# Design review: a helical minibinder against SUMO

A glutamate on a loop of the target, small ubiquitin-related modifier (SUMO), meets side chains from two helices of the starting 92-residue minibinder. Around it lie an acidic loop, neighboring strands and the target's C-terminal tail. All structures and binding outcomes here are computed predictions, with no measurement behind them.

Target sequence: MSDQEAKPSTEDLGDKKEGEYIKLKVIGQDSSEIHFKVKMTTHLKKLKESYCQRQGVPMNSLRFLFEGQRIADNHTPKELGMEEEDVIEVYQEQTGGHSTI

Starting binder: SPAEEARRIRIYIEQFRRRLKRYRRLKALAAALEAAGDDEGARAVREELRELRDMYMPFIYRHRRWLAARPRSPLADELRAILAELEEELRQ

That glutamate is target Glu67. The binder's first helix runs past it, from target Tyr91 and Glu89, over Val87, to Asp86 and Glu83. The second helix spans the surface from target Gly81 to the terminal Ile101. Each mutant is made from and compared with the baseline, the best design up to that point.

## Arg8→Ser

Binder Arg8, in the first helix, forms a salt bridge with target Glu89 and a hydrogen bond with target Tyr91. Following Arg8→Ser, predicted affinity increases over the starting design.

Serine hydrogen-bonds to both target residues, while binder Arg7 gains a salt bridge to target Glu89 and a hydrogen bond to target Ser31. The short side chain may satisfy the same partners while making room for its neighbor. Ser8 joins the baseline.

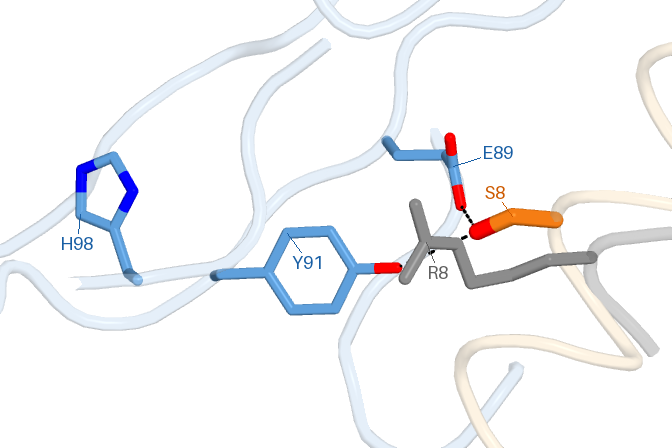
Arg8→Ser, with the old side chain gray, the new one orange, and target Glu89, Tyr91 and His98 blue. The close-ups each come from a single predicted structure, whose polar contacts are dashed; the text goes by what most predictions agree on, which may be fewer bonds.

## Tyr12→Phe

One turn along, binder Tyr12 rests against target Glu67 and Ile101 and hydrogen-bonds to Glu89. In the Tyr12→Phe mutant, predicted recognition of the target is far poorer than in the baseline.

The ring keeps only target Glu67, and binder Arg7 and Ser8 lose their hydrogen bonds to target Tyr91. In these surroundings, removing the hydroxyl seems to unsettle the helix's hold on the strands.

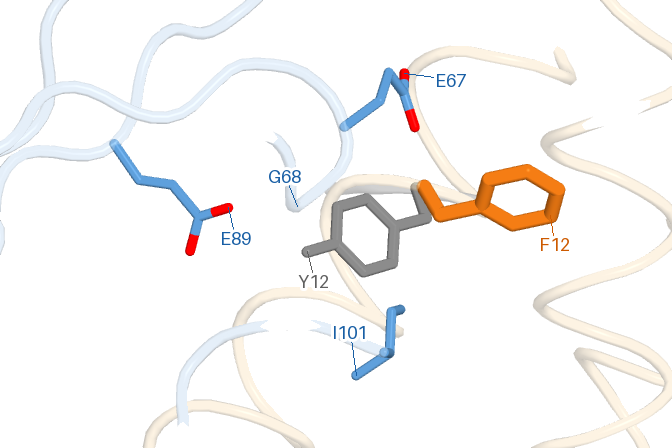
Tyr12→Phe beside target Glu67, Glu89 and Ile101.

## Ser8→Lys

Binder Ser8 hydrogen-bonds to target Glu89 and Tyr91. In silico, Ser8→Lys should lower affinity sharply.

Lysine keeps the bond to Tyr91 but, despite its charge, does not pair with Glu89. Binder Glu4 and Arg7 also lose contacts. As with the original arginine, a long cationic side chain here probably disturbs its neighbors.

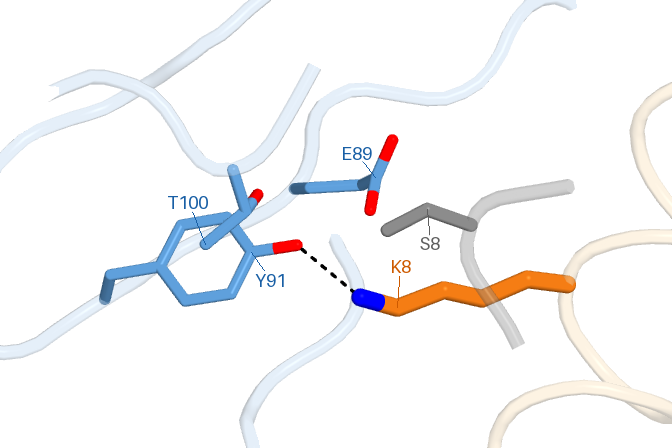
Ser8→Lys beside target Glu89, Tyr91 and Thr100.

## Arg19→Asn

Binder Arg19, farther along the first helix, makes a salt bridge with target Glu67. The Arg19→Asn mutant is predicted to bind far worse.

No reliable bound arrangement emerges, so its contacts cannot be described. Asparagine is short and neutral, and presumably cannot replace a long positive side chain facing such an acidic surface.

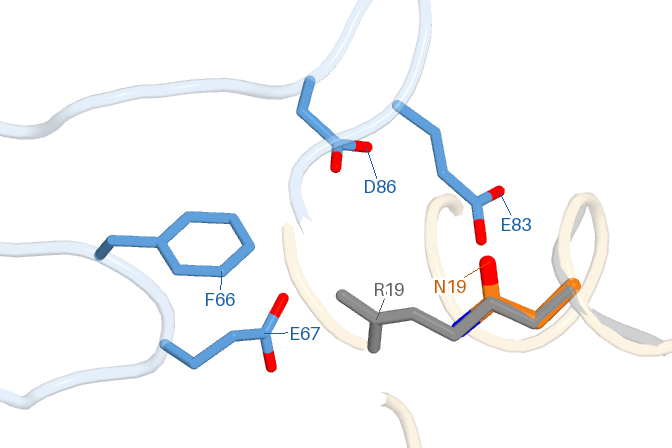
Arg19→Asn, laid onto the baseline pose, near target Glu67, Glu83 and Asp86.

## Arg7→Tyr

Binder Arg7 hydrogen-bonds to the target's Gly28 backbone, Ser31 and Tyr91, and pairs with its Glu89. With Arg7→Tyr, the binder is expected to bind less strongly.

Tyrosine lies against target Gly28, Gln29, Glu89 and Tyr91 and hydrogen-bonds to the backbone at Ile27 and Val90. These extensive contacts apparently do not make up for arginine's charge and spread of hydrogen-bond donors.

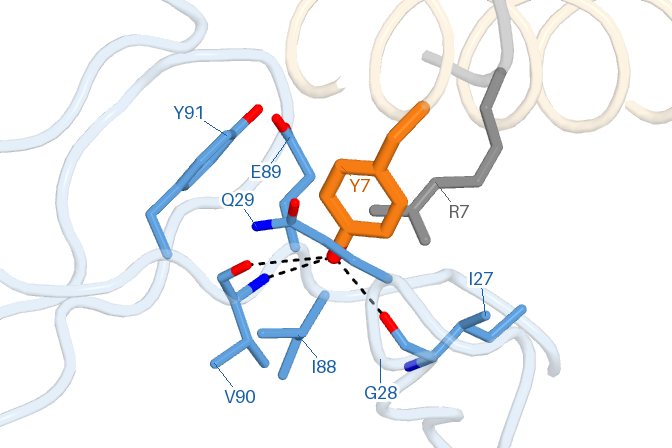
Arg7→Tyr among target Ile27, Gly28, Gln29, Glu89, Val90 and Tyr91.

## Arg7→Phe

Phenylalanine replaces the same binder arginine, which links the target's Gly28 and Ser31 to its Glu89 and Tyr91. The computed verdict on Arg7→Phe is that it is detrimental.

The ring contacts target Ile27, Gly28, Gln29 and Tyr91 without hydrogen bonds. Covering this patch seems to be worth less than engaging its polar groups.

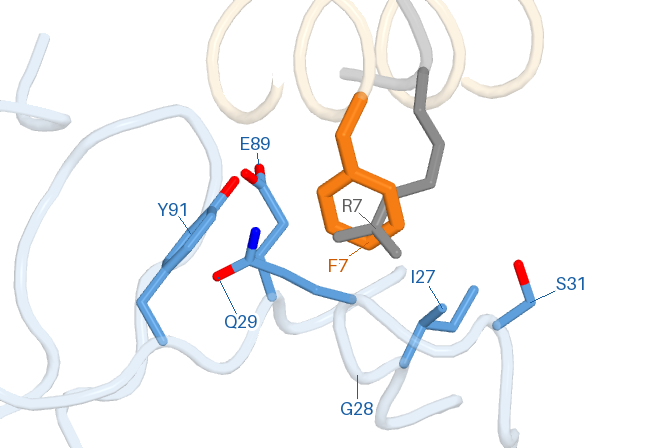
Arg7→Phe among target Ile27, Gly28, Gln29 and Tyr91.

## Met55→Trp and His63→Arg

In the second helix, binder Met55 touches target Gly81, while binder His63 hydrogen-bonds to target Glu67 and leans on it and Ile101. Following Met55→Trp and His63→Arg, predicted affinity decreases.

Tryptophan spreads over target Glu79, Leu80 and Gly81. Arginine pairs with target Glu67 but leaves Ile101, and binder Arg7 loses its salt bridge. Those losses may outweigh the gains, though neither change is tested alone.

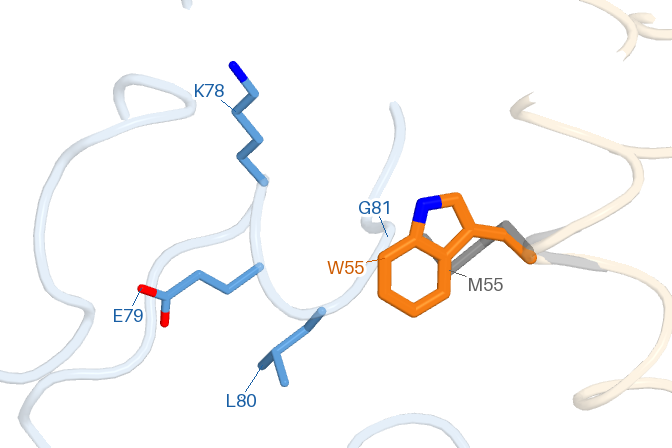
Met55→Trp, with the old binder laid onto the new pose, beside target Glu79, Leu80 and Gly81.

## Arg7→Leu and Arg22→Thr

Binder Arg7 and Arg22 form salt bridges at opposite ends of the site, with target Glu89 and Glu83 respectively. With Arg7→Leu and Arg22→Thr, modelled recognition is much poorer than in the baseline.

Leucine only grazes the target around Gly28, and threonine makes no lasting contact. Removing positive charge at both ends is the likely cost, but the share of each change is unknown.

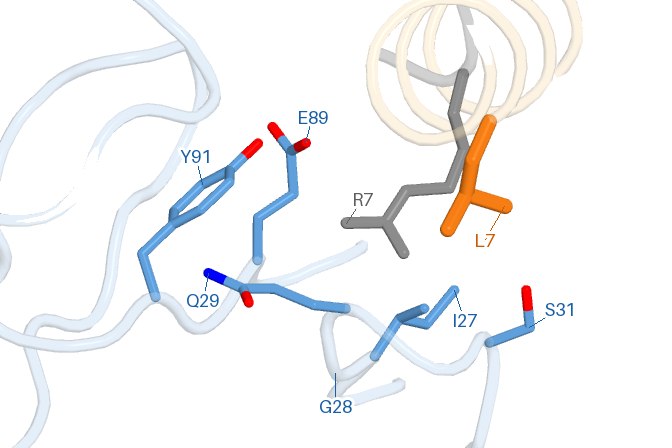
Arg7→Leu near target Gly28, Ser31 and Glu89.

## Leu52→Asn and Met55→His

In the second helix, binder Leu52 just brushes target Glu83, and binder Met55 sits against target Gly81. In silico, Leu52→Asn with Met55→His should leave affinity about the same.

Asparagine has no persistent partner, and histidine keeps the Gly81 contact. This edge of the interface appears to tolerate more polar side chains. Neither change is carried forward.

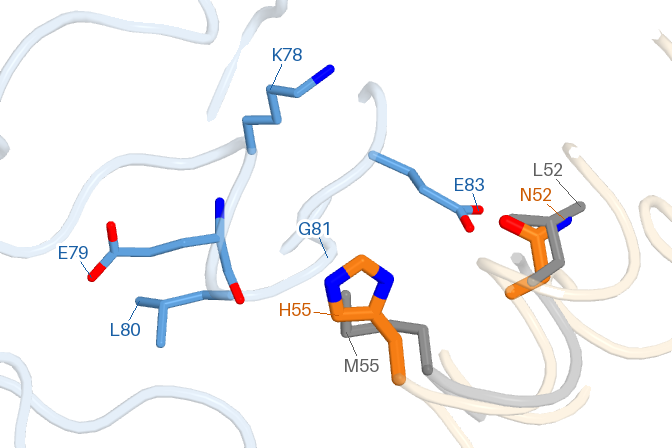
Leu52→Asn and Met55→His near target Leu80, Gly81 and Glu83.

## Arg7→Gln

Glutamine takes the place of binder Arg7, the partner of target Gly28, Ser31, Glu89 and Tyr91. The Arg7→Gln mutant is predicted to bind worse.

Glutamine makes only glancing contact with target Ile27, Gly28 and Ser31, although binder Ser8 gains a hydrogen bond to target His98. Polarity without arginine's reach and charge seems insufficient.

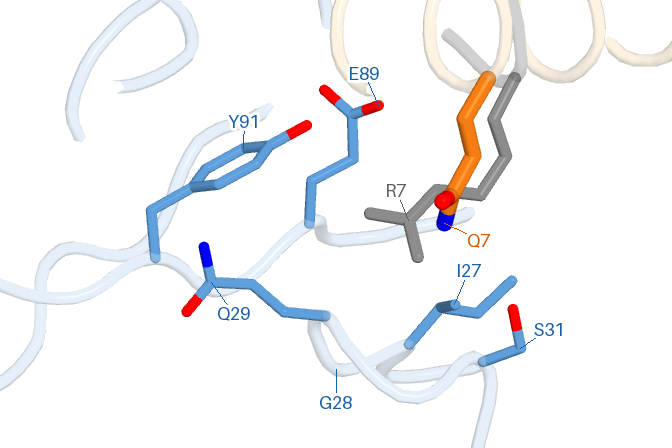
Arg7→Gln near target Ile27, Gly28 and Ser31.

## Arg7→Thr

Here threonine replaces binder Arg7 in its position between target Ser31 and Glu89. With Arg7→Thr, the binder is expected to hold the target less strongly.

Threonine finds no stable contact, and nothing is gained elsewhere. The small, branched side chain is probably too short to reach the target.

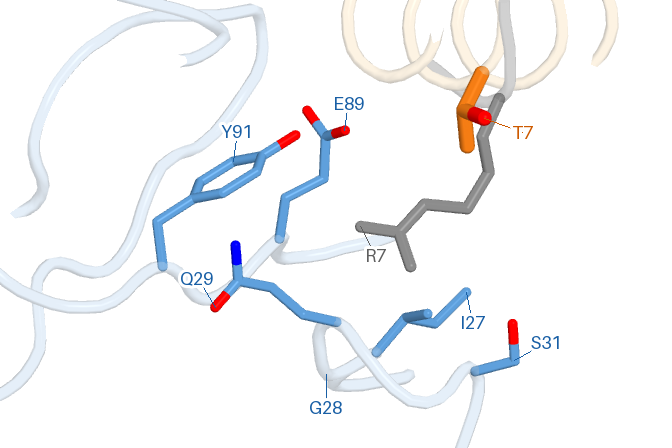
Arg7→Thr with target Gly28, Ser31, Glu89 and Tyr91.

## Glu4→Ser and Arg22→Ser

Early in the first helix, binder Glu4 hydrogen-bonds to target Gln29 and lies against Tyr91. Binder Arg22 pairs with target Glu83. Computation judges Glu4→Ser with Arg22→Ser strongly detrimental.

Binder Ser4 scarcely reaches target Tyr91, and binder Ser22 holds no contact. Both serines appear too short for the original partners, and either could account for the result.

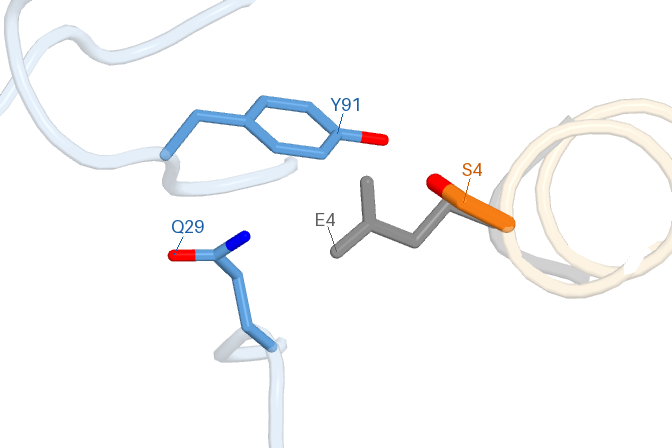
Glu4→Ser beside target Gln29 and Tyr91.

## Arg18→Lys and Arg19→Met

Binder Arg18 hydrogen-bonds to the backbone of target Glu85 and pairs with Asp86, while binder Arg19 pairs with target Glu67. Following Arg18→Lys and Arg19→Met, predicted affinity falls steeply.

The binder cannot be placed on the target with confidence. Lysine retains a positive charge and methionine does not, so the result fits a need for charge at binder position 19, though a cost at position 18 remains possible.

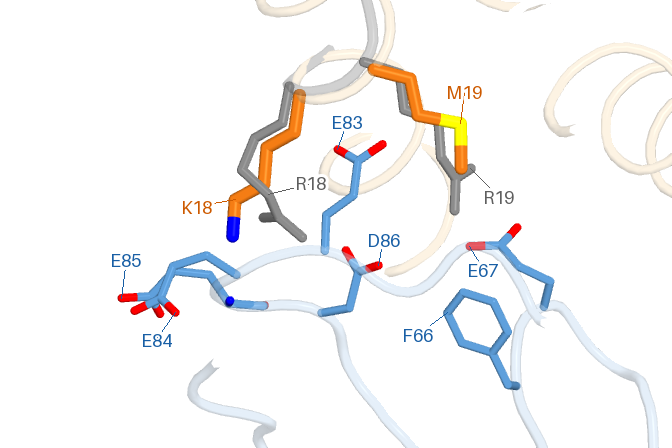
Arg18→Lys and Arg19→Met, laid onto the baseline pose, near target Glu67, Glu83, Glu85 and Asp86.

## Glu4→Lys and Ile11→Val

Binder Glu4 contacts target Gln29 and Tyr91, and binder Ile11, midway along the first helix, sits on target Val87 and Glu89. In the mutant with Glu4→Lys and Ile11→Val, predicted recognition is far poorer.

Lysine still touches target Tyr91 but lacks the Gln29 hydrogen bond, and valine reaches only target Val87. Either loss may matter. Added positive charge is evidently no guarantee of a better result on this acidic site.

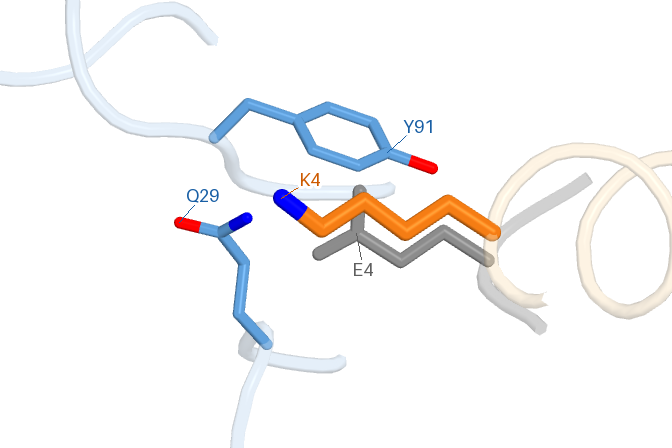
Glu4→Lys beside target Gln29 and Tyr91.

## Ile11→Tyr

Binder Ile11 presents a compact aliphatic surface to target Val87 and Glu89. In silico, Ile11→Tyr should reduce affinity greatly.

Tyrosine contacts target Ile27 and Val87 and hydrogen-bonds to Glu33. Meanwhile, binder Arg7 loses its bonds to target Gly28 and Glu89, suggesting that the larger ring displaces the arginine one turn away.

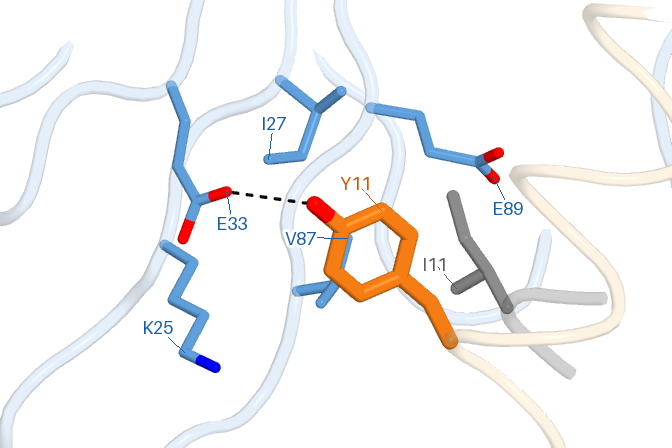
Ile11→Tyr among target Ile27, Glu33, Val87 and Glu89.

## Phe16→Tyr and Arg19→His

Binder Phe16 only skims target Glu67, the salt-bridge partner of binder Arg19. The mutant carrying Phe16→Tyr and Arg19→His is predicted to bind much worse.

Its placement on the target is uncertain, as with the other replacements of binder Arg19. Histidine is shorter and mostly uncharged, which makes it the likelier cause, but Phe16→Tyr is not examined separately.

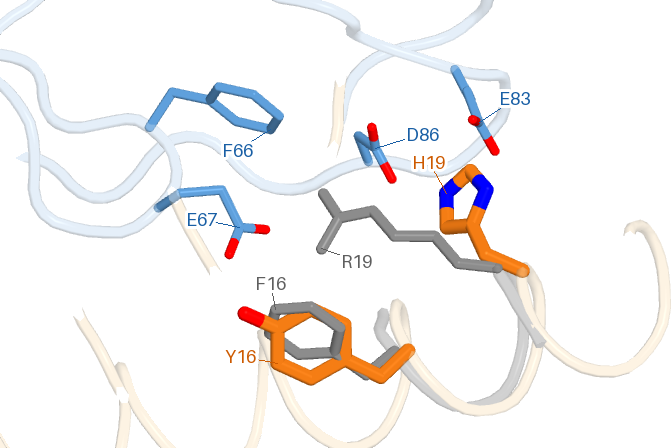
Phe16→Tyr and Arg19→His, laid onto the baseline pose, near target Phe66, Glu67, Glu83 and Asp86.

## Glu4→Asp and His63→Tyr

Binder Glu4 hydrogen-bonds to target Gln29, and binder His63 to target Glu67. With Glu4→Asp and His63→Tyr, the binder is expected to bind less strongly.

Aspartate keeps target Tyr91 but exchanges Gln29 for the backbone of Gly97 in the tail. Tyrosine rests on target Glu67 and Ile101 without a hydrogen bond, and binder Arg7 loses its salt bridge. Rearrangement at the start of the first helix may contribute, although the two changes cannot be separated.

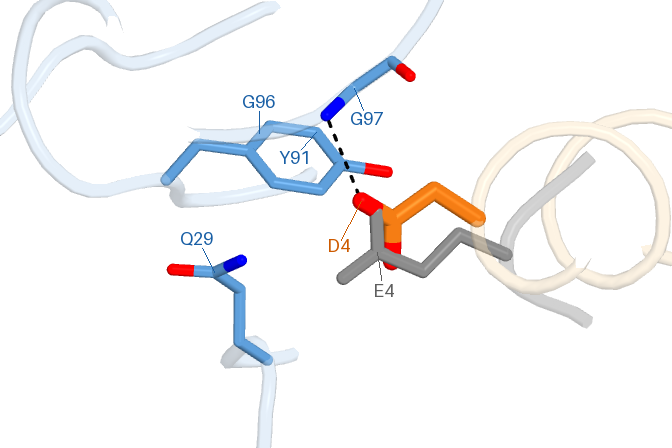
Glu4→Asp near target Gln29, Tyr91 and Gly97.

## Gln15→Lys and Met55→Val

At the center of the site, binder Gln15 hydrogen-bonds to target Glu67 and the Val87 backbone. Binder Met55 touches target Gly81. The computed verdict on Gln15→Lys with Met55→Val is that they are highly detrimental.

Lysine forms a salt bridge with Glu67 but drops the backbone bond, while valine keeps the Gly81 contact. An amide, which can both donate and accept hydrogen bonds, may fit better here. Valine's low helix propensity could also contribute.

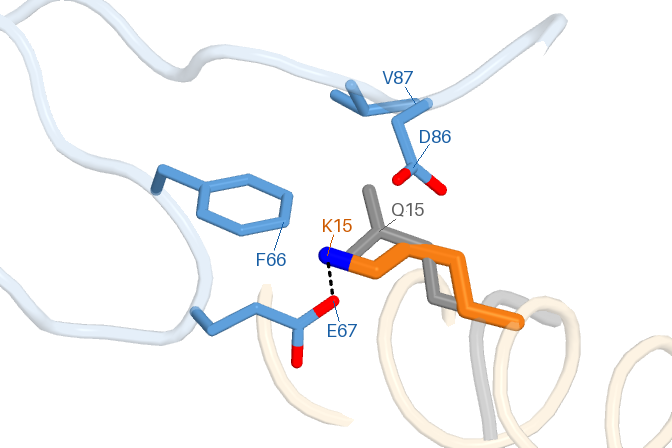
Gln15→Lys among target Phe66, Glu67, Asp86 and Val87.

## Tyr12→Phe and His63→Met

Binder Tyr12 and His63 both lie against target Glu67 and Ile101, hydrogen-bonding to target Glu89 and Glu67 respectively. Following Tyr12→Phe and His63→Met, predicted affinity increases, and both changes enter the baseline.

Phenylalanine and methionine both touch target Ile101, and the ring also keeps Glu67. Since Tyr12→Phe alone fares far worse and loses Ile101, methionine makes the difference in this setting, plausibly by completing a nonpolar patch around that residue. Binder Arg19 gives up its salt bridge to target Glu67 and gains contacts with Gly81 and Glu83. Those gains also appear with Tyr12→Phe alone, so they do not by themselves explain the improvement.

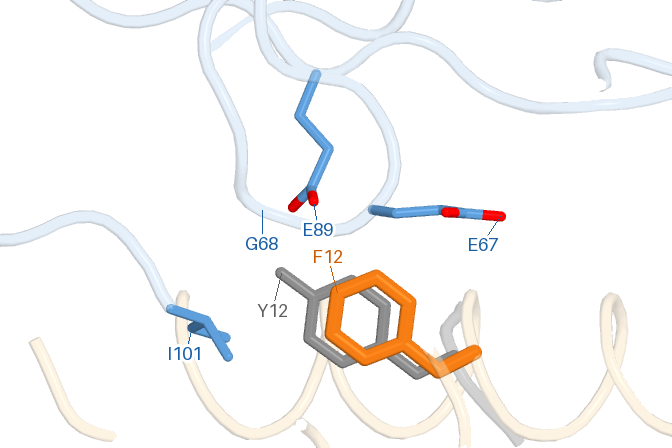
Tyr12→Phe beside target Glu67, Gly68, Glu89 and Ile101.

## Arg8→Ser, Tyr12→Phe and His63→Met together

The best design overall carries these three changes. Its interface is modelled with confidence, and it is predicted to bind far better than the starting binder.

Final binder: SPAEEARSIRIFIEQFRRRLKRYRRLKALAAALEAAGDDEGARAVREELRELRDMYMPFIYRMRRWLAARPRSPLADELRAILAELEEELRQ

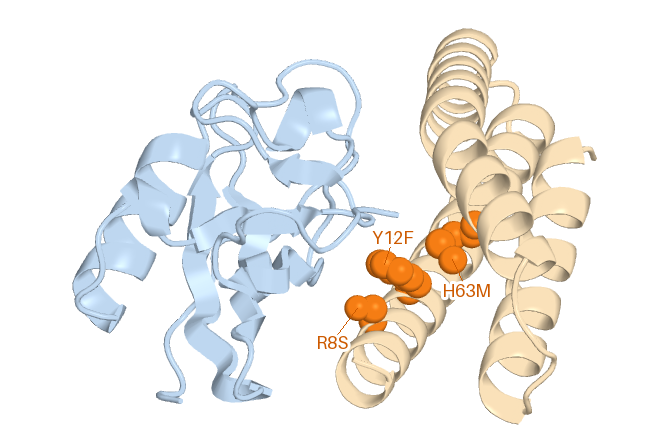
The final complex, with the target pale blue, the binder pale orange, and the changed binder side chains Ser8, Phe12 and Met63 as orange spheres.

## What this target wants from a binder

The predictions favor long, positive side chains facing the target's acidic loop: binder Arg18, Arg19 and Arg22 against target Glu83, Glu85 and Asp86. The case is strongest for Arg19, since every mutant lacking it loses a dependable bound arrangement. Arg18 and Arg22 are changed only alongside other residues.

Toward the strands, the predictions favor binder Arg7, which in the final design hydrogen-bonds to target Ser31 and the backbone of Gly28 and Gln29. Aromatic and shorter polar replacements all fare worse. Its binder neighbors do best as a small serine at position 8 and an isoleucine at position 11, over target Val87. Paired changes also suggest keeping binder Glu4 for target Gln29 and binder Gln15 for target Glu67.

Around target Ile101, the favored surface is nonpolar, with binder Phe12 and Met63 introduced together beside binder Trp66. That tryptophan and binder Tyr56, Phe59 and Arg62 all contact the target but remain untested. Binder positions 52 and 55 accept asparagine and histidine with little predicted effect.

The predictions argue against long cationic side chains at binder position 8, a bulky ring at 11, neutral replacements at 7 or 19, and Phe12 while His63 remains. They also argue against judging a side chain by its own new contacts, because these often come at a neighbor's expense.